# Nanobody mutations against ribonuclease VapC

The target is ribonuclease VapC from Actinomycetota.

Target sequence: MKVIDASAFIDSVSHGERGPALGLHLEDDLFAPDLLVSEVLAFLRRKLQQGKLTQAEADDLVQRFRRAPIEYLHTWPYAEQIWQWRHTMTAYDATYVALAADLGATLVTSDLRLARAAAGLVPVIAV

Starting nanobody, numbered sequentially along the chain: QVKLEESGGGSVQAGGSLRLSCAASGHGVSYLTMGWFRQVPGKEREGVARIVIRSGGTWYADSVRDRFTISQDNAKNTVYLQMNSLKLEDTAIYYCTLVVLGLSLPRRLSRVWGQGTQVTVSS

A model of the two together, with the target as the first chain:
């Protein structure tokens, strides 16, 4: 059972070498906070504005994201835990870590900063 | 306590179809995902298909994509696996599975398994 972040999703659907390796880890039940939606869409919008994606590519990625078999969970129950971690990670990172800890799930990410922050708190697969 | 009731297995000739059903019941948890794994004797269980109950998002193993369809009837807490164009290599024990989440922190995910249903495809 896996909690995924925006980096894991985006890299899994990209043409890079990490895509197949992430794809194997994502052949599991997938969970995320609602925050994932905002982070994925904000990333795609930035890449479109920078000319690093065409409109057609961005629209396709949005549809692939919408169809992804991800269970979204509310994170307001973790507010105190997120606050307690304020000195070691961002509130954004702490949201993913708190969800993974609550669920007993493994965090999958290609963001090395998040992977390092989560190490020792939850199981992590860094790709 | 959560229970899974499976039905729909059996024998069929290659190219035929079968439909599996799995009904979930029980209190004190949230139902998150349902689906099937299958196991051939001497091999590890492999995922076949799953559905996210709340969103209807689906996943299929590459070996069954475009031949199998998972669907749900939320009013009955039941999922169905329509298996078309069956091949000899689809012969296995099919296990319904359900992922549940507890209602109190830490909520912890857990997985419930059905008893298994034999599917046999013959030439």
């Amino acid at each position: 059972m896996k909690v995924i972040d925006a980096s894991a999703f985006i890299d899994s659907v990209s043409h890079g070498e990490r895509g197949p390796a992430l794809g194997l880890h994502l052949e599991d039940d997938l969970f995320a906070p609602d925050l994932l939606v905002s982070e994925v869409l904000a990333f795609l919008r930035r890449k479109l504005q920078q000319g690093k994606l065409t409109q057609a590519e961005a629209d396709d990625l949005v549809q692939r994201f919408r169809r992804a078999p991800i269970e979204y969970l509310h994170t307001w129950p973790y507010a105190e835990q997120i606050w307690q971690w304020r000195h070691t990670m961002t509130a954004y990172d702490a949201t993913y870590v708190a969800l993974a800890a609550d669920l007993g799930a493994t965090l999958v990410t290609s963001d090395l900063r998040l992977a390092r922050a989560a190490a020792g708190l939850v199981p992590v697969i860094a790709v | 306590q959560v229970k899974l009731e499976e039905s729909g297995g059996g024998s069929v000739q290659a190219g035929g179809s079968l439909r599996l059903s799995c009904a979930a019941s029980g209190h004190g948890v949230s139902y998150l995902t349902m689906g099937w794994f299958r196991q051939v004797p001497g091999k590890e269980r492999e995922g076949v298909a799953r559905i996210v109950i709340r969103s209807g998002g689906t996943w299929y193993a590459d070996s069954v994509r475009d031949r199998f369809t998972i669907s749900q009837d939320n009013a009955k807490n039941t999922v169905y696996l329509q298996m078309n164009s069956l091949k000899l290599e689809d012969t296995a024990i099919y296990y319904c599975t359900l992922v549940v989440l507890g209602l109190s922190l830490p909520r912890r995910l857990s997985r419930v398994w059905g008893q298994g249903t034999q599917v046999t495809v013959s030439s």

All structures and mutation effects described here come from computation, and none has been measured experimentally.

1. In the starting nanobody, Arg54 grazes the target's Glu71 and Tyr72, Leu101 lies against Leu73 and Leu103, Leu105 rests on Pro77, and Arg108 touches Gly104 and hydrogen-bonds to the backbone of Ala101 and Asp102. What does R54F + L101F + L105D + R108F do? The candidate ranks far worse, so the starting design remains the incumbent. The nanobody cannot be placed reliably on the target, and the loss cannot be traced to any one mutation.

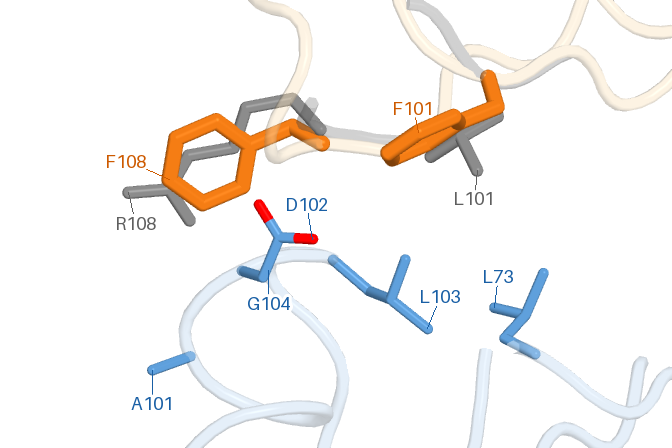
R108F + L101F laid onto the incumbent's pose near target Leu73 and Ala101 to Gly104, with old side chains gray, new ones orange and target residues blue. These views use one predicted model apiece and draw its polar contacts as dashes; the discussion ignores those that don't recur across predictions.

2. Arg111 in the nanobody's CDR3 forms a salt bridge with target Asp29 and leans on Met1. How does R111H fare? It comes out far behind in the prediction. No dependable binding pose emerges, but histidine is shorter and mostly uncharged, so it probably cannot maintain the pairing with Asp29.

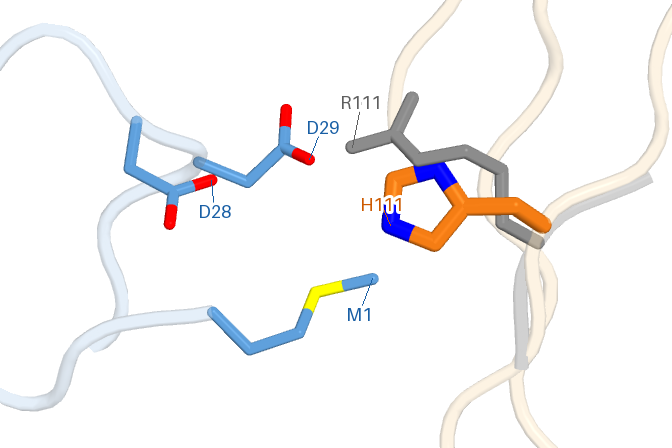
R111H beside target Met1, Asp28 and Asp29.

3. What if the same arginine, with its contacts to target Met1 and Asp29, undergoes R111G? The predicted effect is strongly negative, and the pose is again uncertain. Glycine offers neither charge nor side-chain packing. Together, the two replacements suggest that this position needs a long, positive side chain.

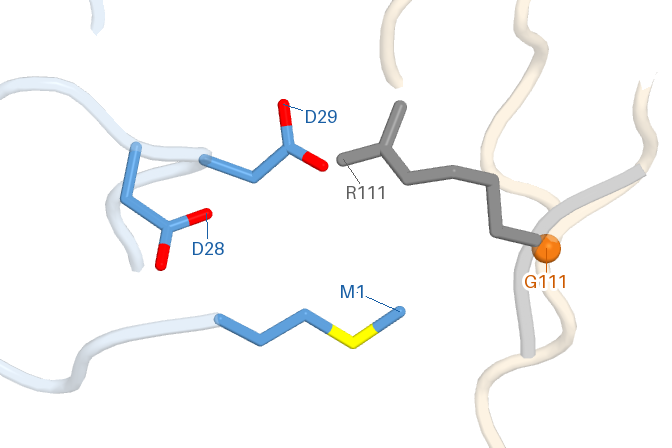
R111G with target Met1, Asp28 and Asp29.

4. Leu109 in CDR3 nestles among the target's Met1, Phe31 and Leu103, and its backbone hydrogen-bonds to that of Leu103. What follows from L109V? The ranking is about level, and the incumbent stays. Valine keeps all these contacts, although nanobody Leu101 loses touch with target Leu73 and Leu103, and Arg111 with Met1. A smaller hydrophobic residue appears adequate for this nonpolar patch.

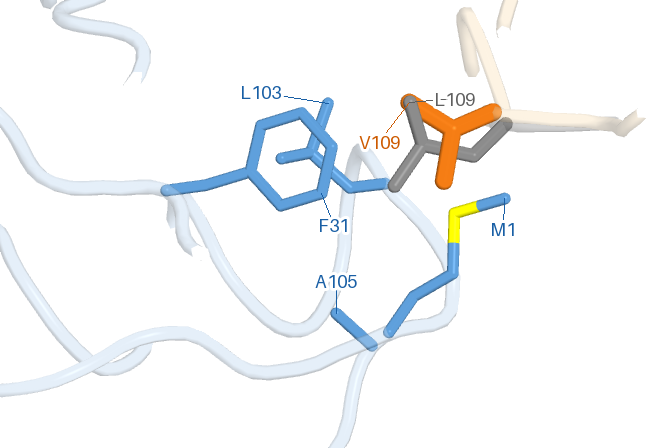
L109V among target Met1, Phe31, Leu103 and Ala105.

5. Val52 in CDR2 sits against the target's Pro69, Ile70 and Glu71. Where does V52I rank? It ranks better and becomes the incumbent. Isoleucine touches the same residues, while the hydrogen bond from nanobody Thr33 to target Asp29 disappears. The extra carbon may fill the space more snugly, but the contacts alone do not explain the gain.

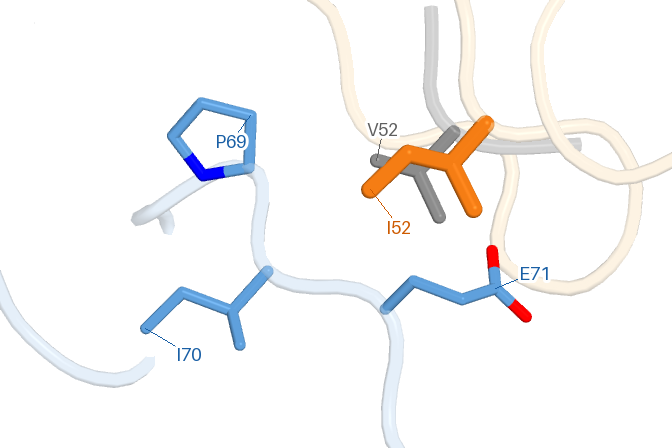
V52I against target Pro69, Ile70 and Glu71.

6. Nanobody Ile52 now covers target Pro69 to Glu71. In CDR3, Leu105 brushes target Pro77, Tyr78 and Asp102, Pro106 just reaches Asp102, and Arg108 engages Ala101, Asp102 and Gly104. What is the effect of I52Y + L105S + P106H + R108Q? The candidate falls far behind in the prediction. Tyr52 keeps the packing and adds hydrogen bonds to the target backbone at Leu30 and Pro69, and nanobody Thr33 regains Asp29. However, none of the mutated CDR3 residues holds a steady contact, Leu101 leaves target Leu103, and Arg107 loses its packing and backbone hydrogen bond with Asp102. The loosening of CDR3 probably outweighs the new bonds, though no single mutation can be blamed.

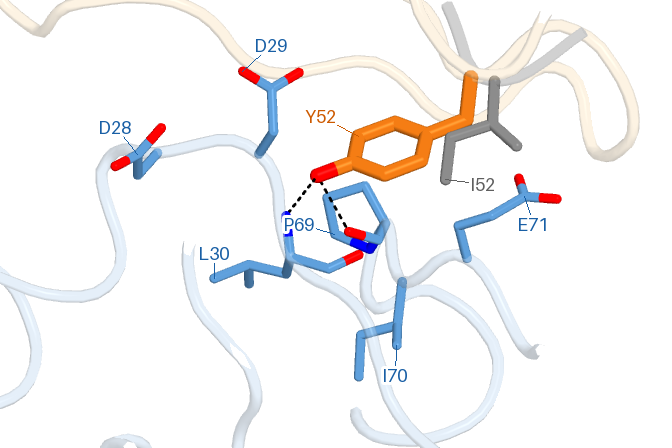
I52Y with target Asp28 to Leu30 and Pro69 to Glu71.

7. Leu32 in CDR1 rests on target Phe31. Does L32T change the ranking? The predicted effect is roughly neutral, and leucine is retained. Threonine still meets Phe31, while nanobody Arg50 stops packing against target Asp29 and Arg108 loses its bond to Ala101. The Phe31 contact does not seem to require a large side chain here.

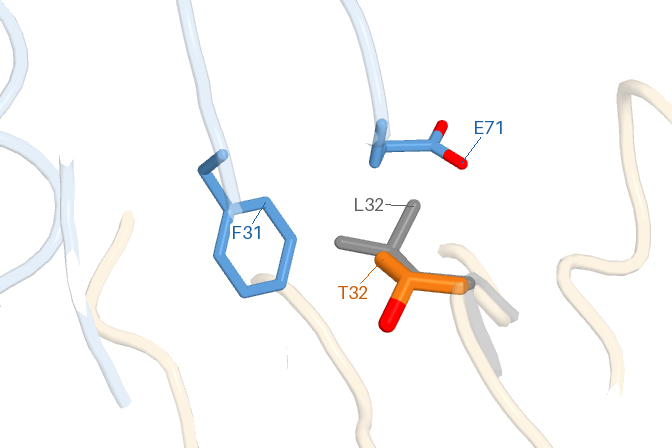
L32T near target Phe31 and Glu71.

8. Nanobody Arg108 hydrogen-bonds to the backbone of target Ala101, pairs backbone to backbone with Asp102, and touches Gly104. How does R108K compare? It ranks worse and is dropped. Lysine keeps only the backbone pairing with Asp102; elsewhere, nanobody Arg50 gains a bond to the backbone of target Glu27. Since the charge is preserved, arginine's reach and hydrogen-bonding guanidinium group are probably what matter.

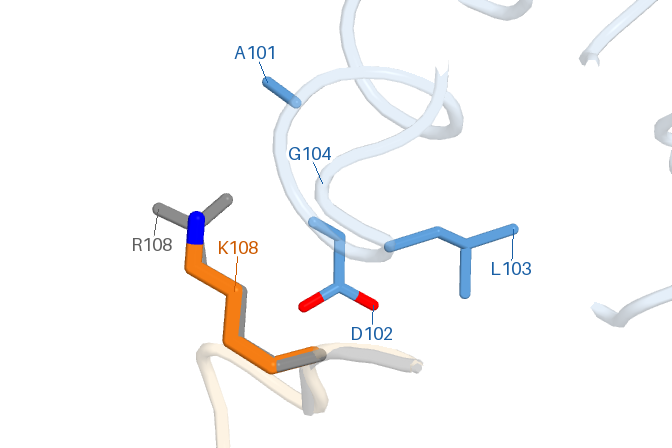
R108K alongside target Ala101, Asp102, Leu103 and Gly104.

9. Gly57 in CDR2 has no lasting contact with the target. What happens with G57N? The candidate comes out ahead in the prediction, making V52I + G57N the incumbent. Asn57 hydrogen-bonds to the backbone of target Arg66 and Ala68 and lies against Arg67 and Ala68, while nanobody Arg50 picks up the Glu27 backbone. The likely benefit is that a small amide reaches backbone groups that glycine left unused.

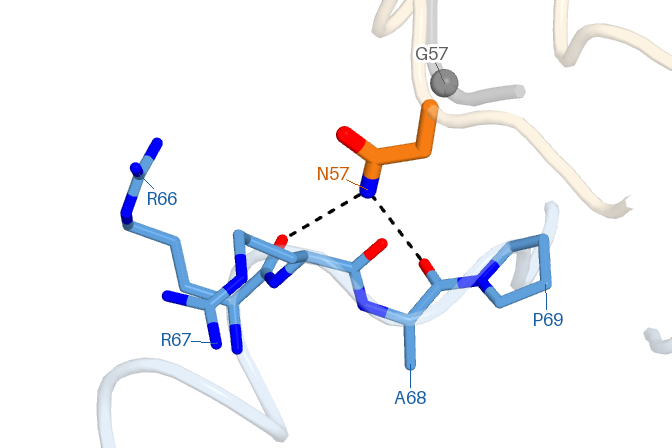
G57N next to target Arg66, Arg67, Ala68 and Pro69.

10. In this incumbent, nanobody Leu32 touches both Phe31 and Glu71 of the target. How does L32T fare in this setting? It again ranks about the same and is not adopted. Threonine keeps Phe31 but gives up Glu71, and nanobody Arg50 loses its bond to Glu27. Two similar results suggest that position 32 has some latitude.

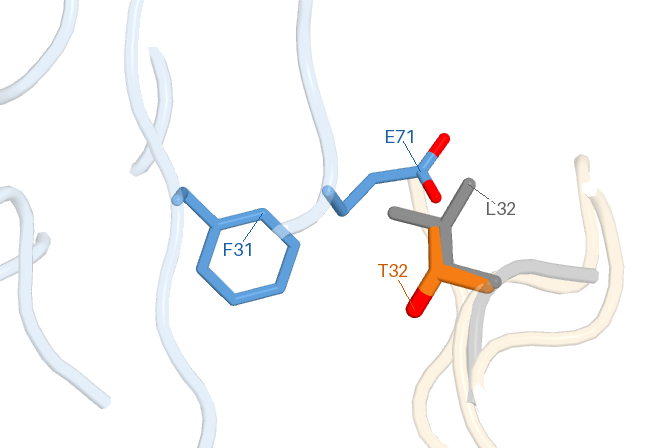
L32T with target Phe31 and Glu71.

11. Val99 in CDR3 lies against target Met1. What does V99N bring? Its predicted effect is large and negative. Asparagine still touches Met1 and even adds a hydrogen bond to target Asp29, so the contacts do not account for the drop. One possibility is that removing water from an amide beside the nonpolar methionine costs more than the new bond returns.

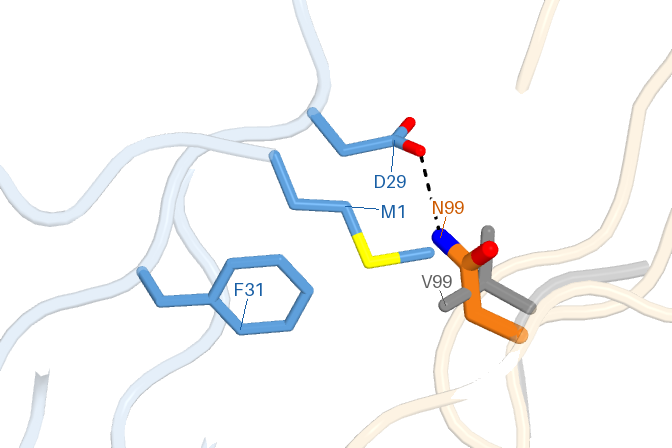
V99N near target Met1, Asp29 and Phe31.

12. Arg54 in CDR2 now forms a salt bridge with target Glu71 and a hydrogen bond to the backbone of Tyr72. Where does R54S land? It finishes about even with the incumbent, which is kept. Serine replaces both interactions with a hydrogen bond to Glu71. The salt bridge may contribute little overall, as is common when water competes for the charges.

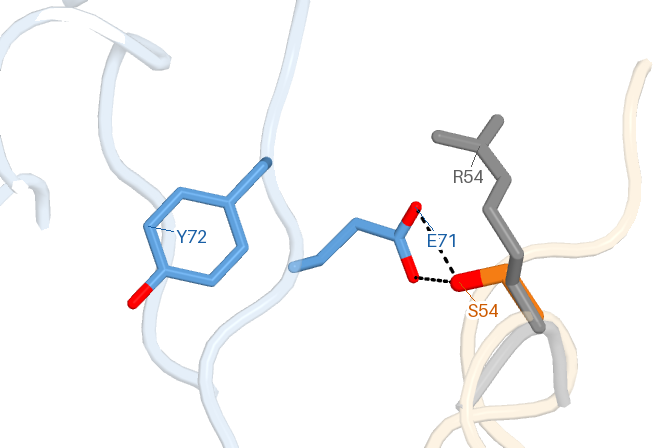
R54S beside target Glu71 and Tyr72.

13. Arg50 in CDR2 bonds to the backbone of target Glu27 and Asp28 and lies against Asp29 in a salt bridge. What comes of R50K? The ranking is essentially unchanged, so the incumbent stands. Lysine leaves Asp29, bonds to the backbone of Leu26, Glu27 and Asp28, and touches Pro69. Nanobody Trp59 gains contact with target Leu26, while Ile52 loses Ile70 and Glu71. These gains and losses appear to cancel.

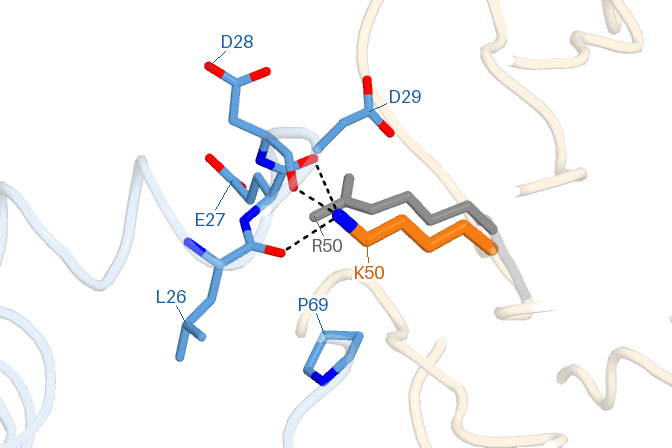
R50K with target Leu26 to Asp29 and Pro69.

14. The incumbent's Arg50 engages target Glu27 to Asp29, Ile52 covers Pro69 to Glu71, Thr58 skims Pro69, and Leu105 rests on Pro77. How does R50K + I52V + T58V + L105Y rank? The predicted effect is positive, and this candidate takes over as the incumbent. Lys50 bonds to the target backbone from Leu26 to Asp28 and touches Glu27 and Pro69, while nanobody Trp59 gains Leu26. The restored Val52 meets only Pro69, and Val58 lightly brushes Arg67 and Pro69. Tyr105 spreads across target Pro77, Tyr78 and Asp102. Its broad ring is a plausible contributor, given that R50K alone is neutral, but no candidate isolates it.

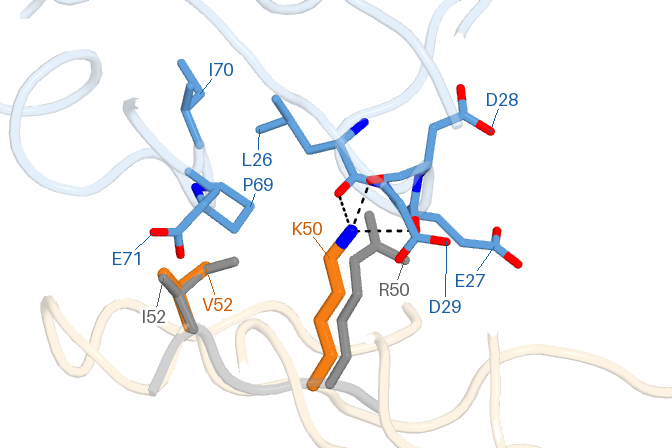
R50K + I52V near target Leu26 to Asp29 and Pro69 to Glu71.

15. Nanobody Val52 and Val99 touch target Pro69 and Met1, respectively. Arg107 hydrogen-bonds to target Tyr78 and holds Asp102 through a salt bridge, packing and a backbone hydrogen bond, while Arg108 engages Ala101, Asp102 and Gly104. What results from V52F + V99P + R107E + R108K? The candidate ranks far worse, with no trustworthy pose. Glu107 would put a negative charge near Asp102, proline could distort the backbone, and R108K is unfavorable alone in an earlier incumbent, but their shares and that of V52F are unknown.

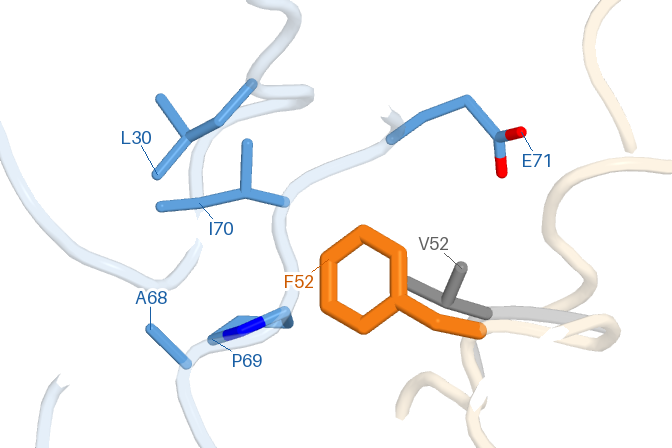
V52F laid onto the incumbent's pose, with target Leu30 and Ala68 to Glu71.

16. Nanobody Leu32 touches target Glu71, Arg107 holds Tyr78 and Asp102, Arg108 meets Ala101, Asp102 and Gly104, and Ser110 grazes Met1. What does L32I + R107P + R108N + S110A do? It comes out far behind in the prediction, leaving the incumbent in place. Its position on the target is too uncertain to assign contacts. Losing both arginines probably undoes the network around Asp102, especially as proline cannot donate a backbone hydrogen bond, although the mutations are not tested separately.

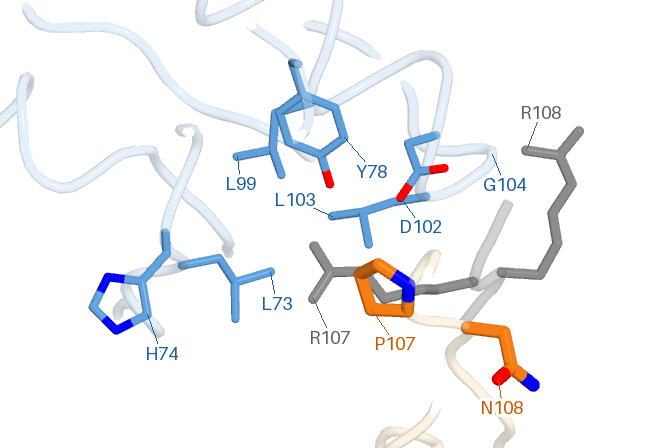
R107P + R108N with target Leu73, His74, Tyr78, Leu99 and Asp102 to Gly104.

The best design overall is candidate 14, which differs from the start by R50K + G57N + T58V + L105Y. It ranks far better than the starting nanobody, and its interface is predicted with moderate confidence.

Final sequence: QVKLEESGGGSVQAGGSLRLSCAASGHGVSYLTMGWFRQVPGKEREGVAKIVIRSGNVWYADSVRDRFTISQDNAKNTVYLQMNSLKLEDTAIYYCTLVVLGLSYPRRLSRVWGQGTQVTVSS

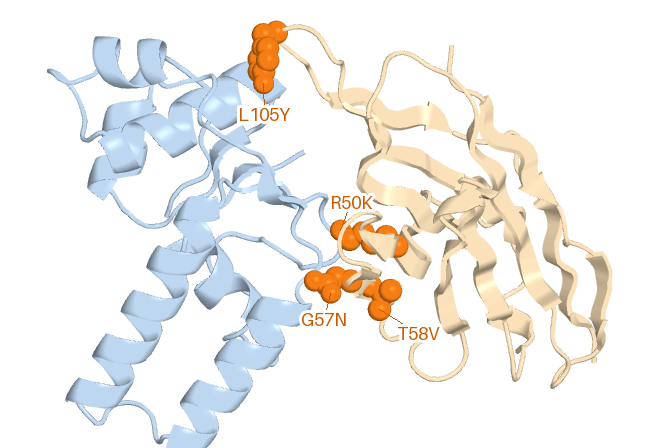
The final complex, with the target pale blue, the nanobody pale orange and the side chains that differ from the start as orange spheres.

Against this target, the predictions favor a CDR3 that combines arginines with nonpolar packing. Arg111 pairs with target Asp29, Arg107 with Asp102, and Arg108 bonds to the backbone at Ala101 and Asp102. The nanobody's hydrophobic Val99, Leu101 and Leu109 cover the target patch of Met1, Phe31 and Leu103, with valine tolerated at 109. Tyr105 extends the packing over target Pro77 and Tyr78, though its support comes only from a combination.

In CDR2, the predictions favor side chains that bond to the target's backbone: asparagine at 57 for Arg66 and Ala68, and lysine or arginine at 50 for the acidic loop around Glu27. Trp59 and an aliphatic residue at 52 cover target Pro69. Nanobody positions 32 and 54 accept the smaller polar residues tried there.

The predictions argue against shortening and neutralizing Arg111, making position 99 polar, or replacing Arg108 even with lysine, and both combinations that remove Arg107 rank far worse. An added hydrogen bond is a poor guide when it comes with polarity beside the nonpolar patch or a loosened CDR3.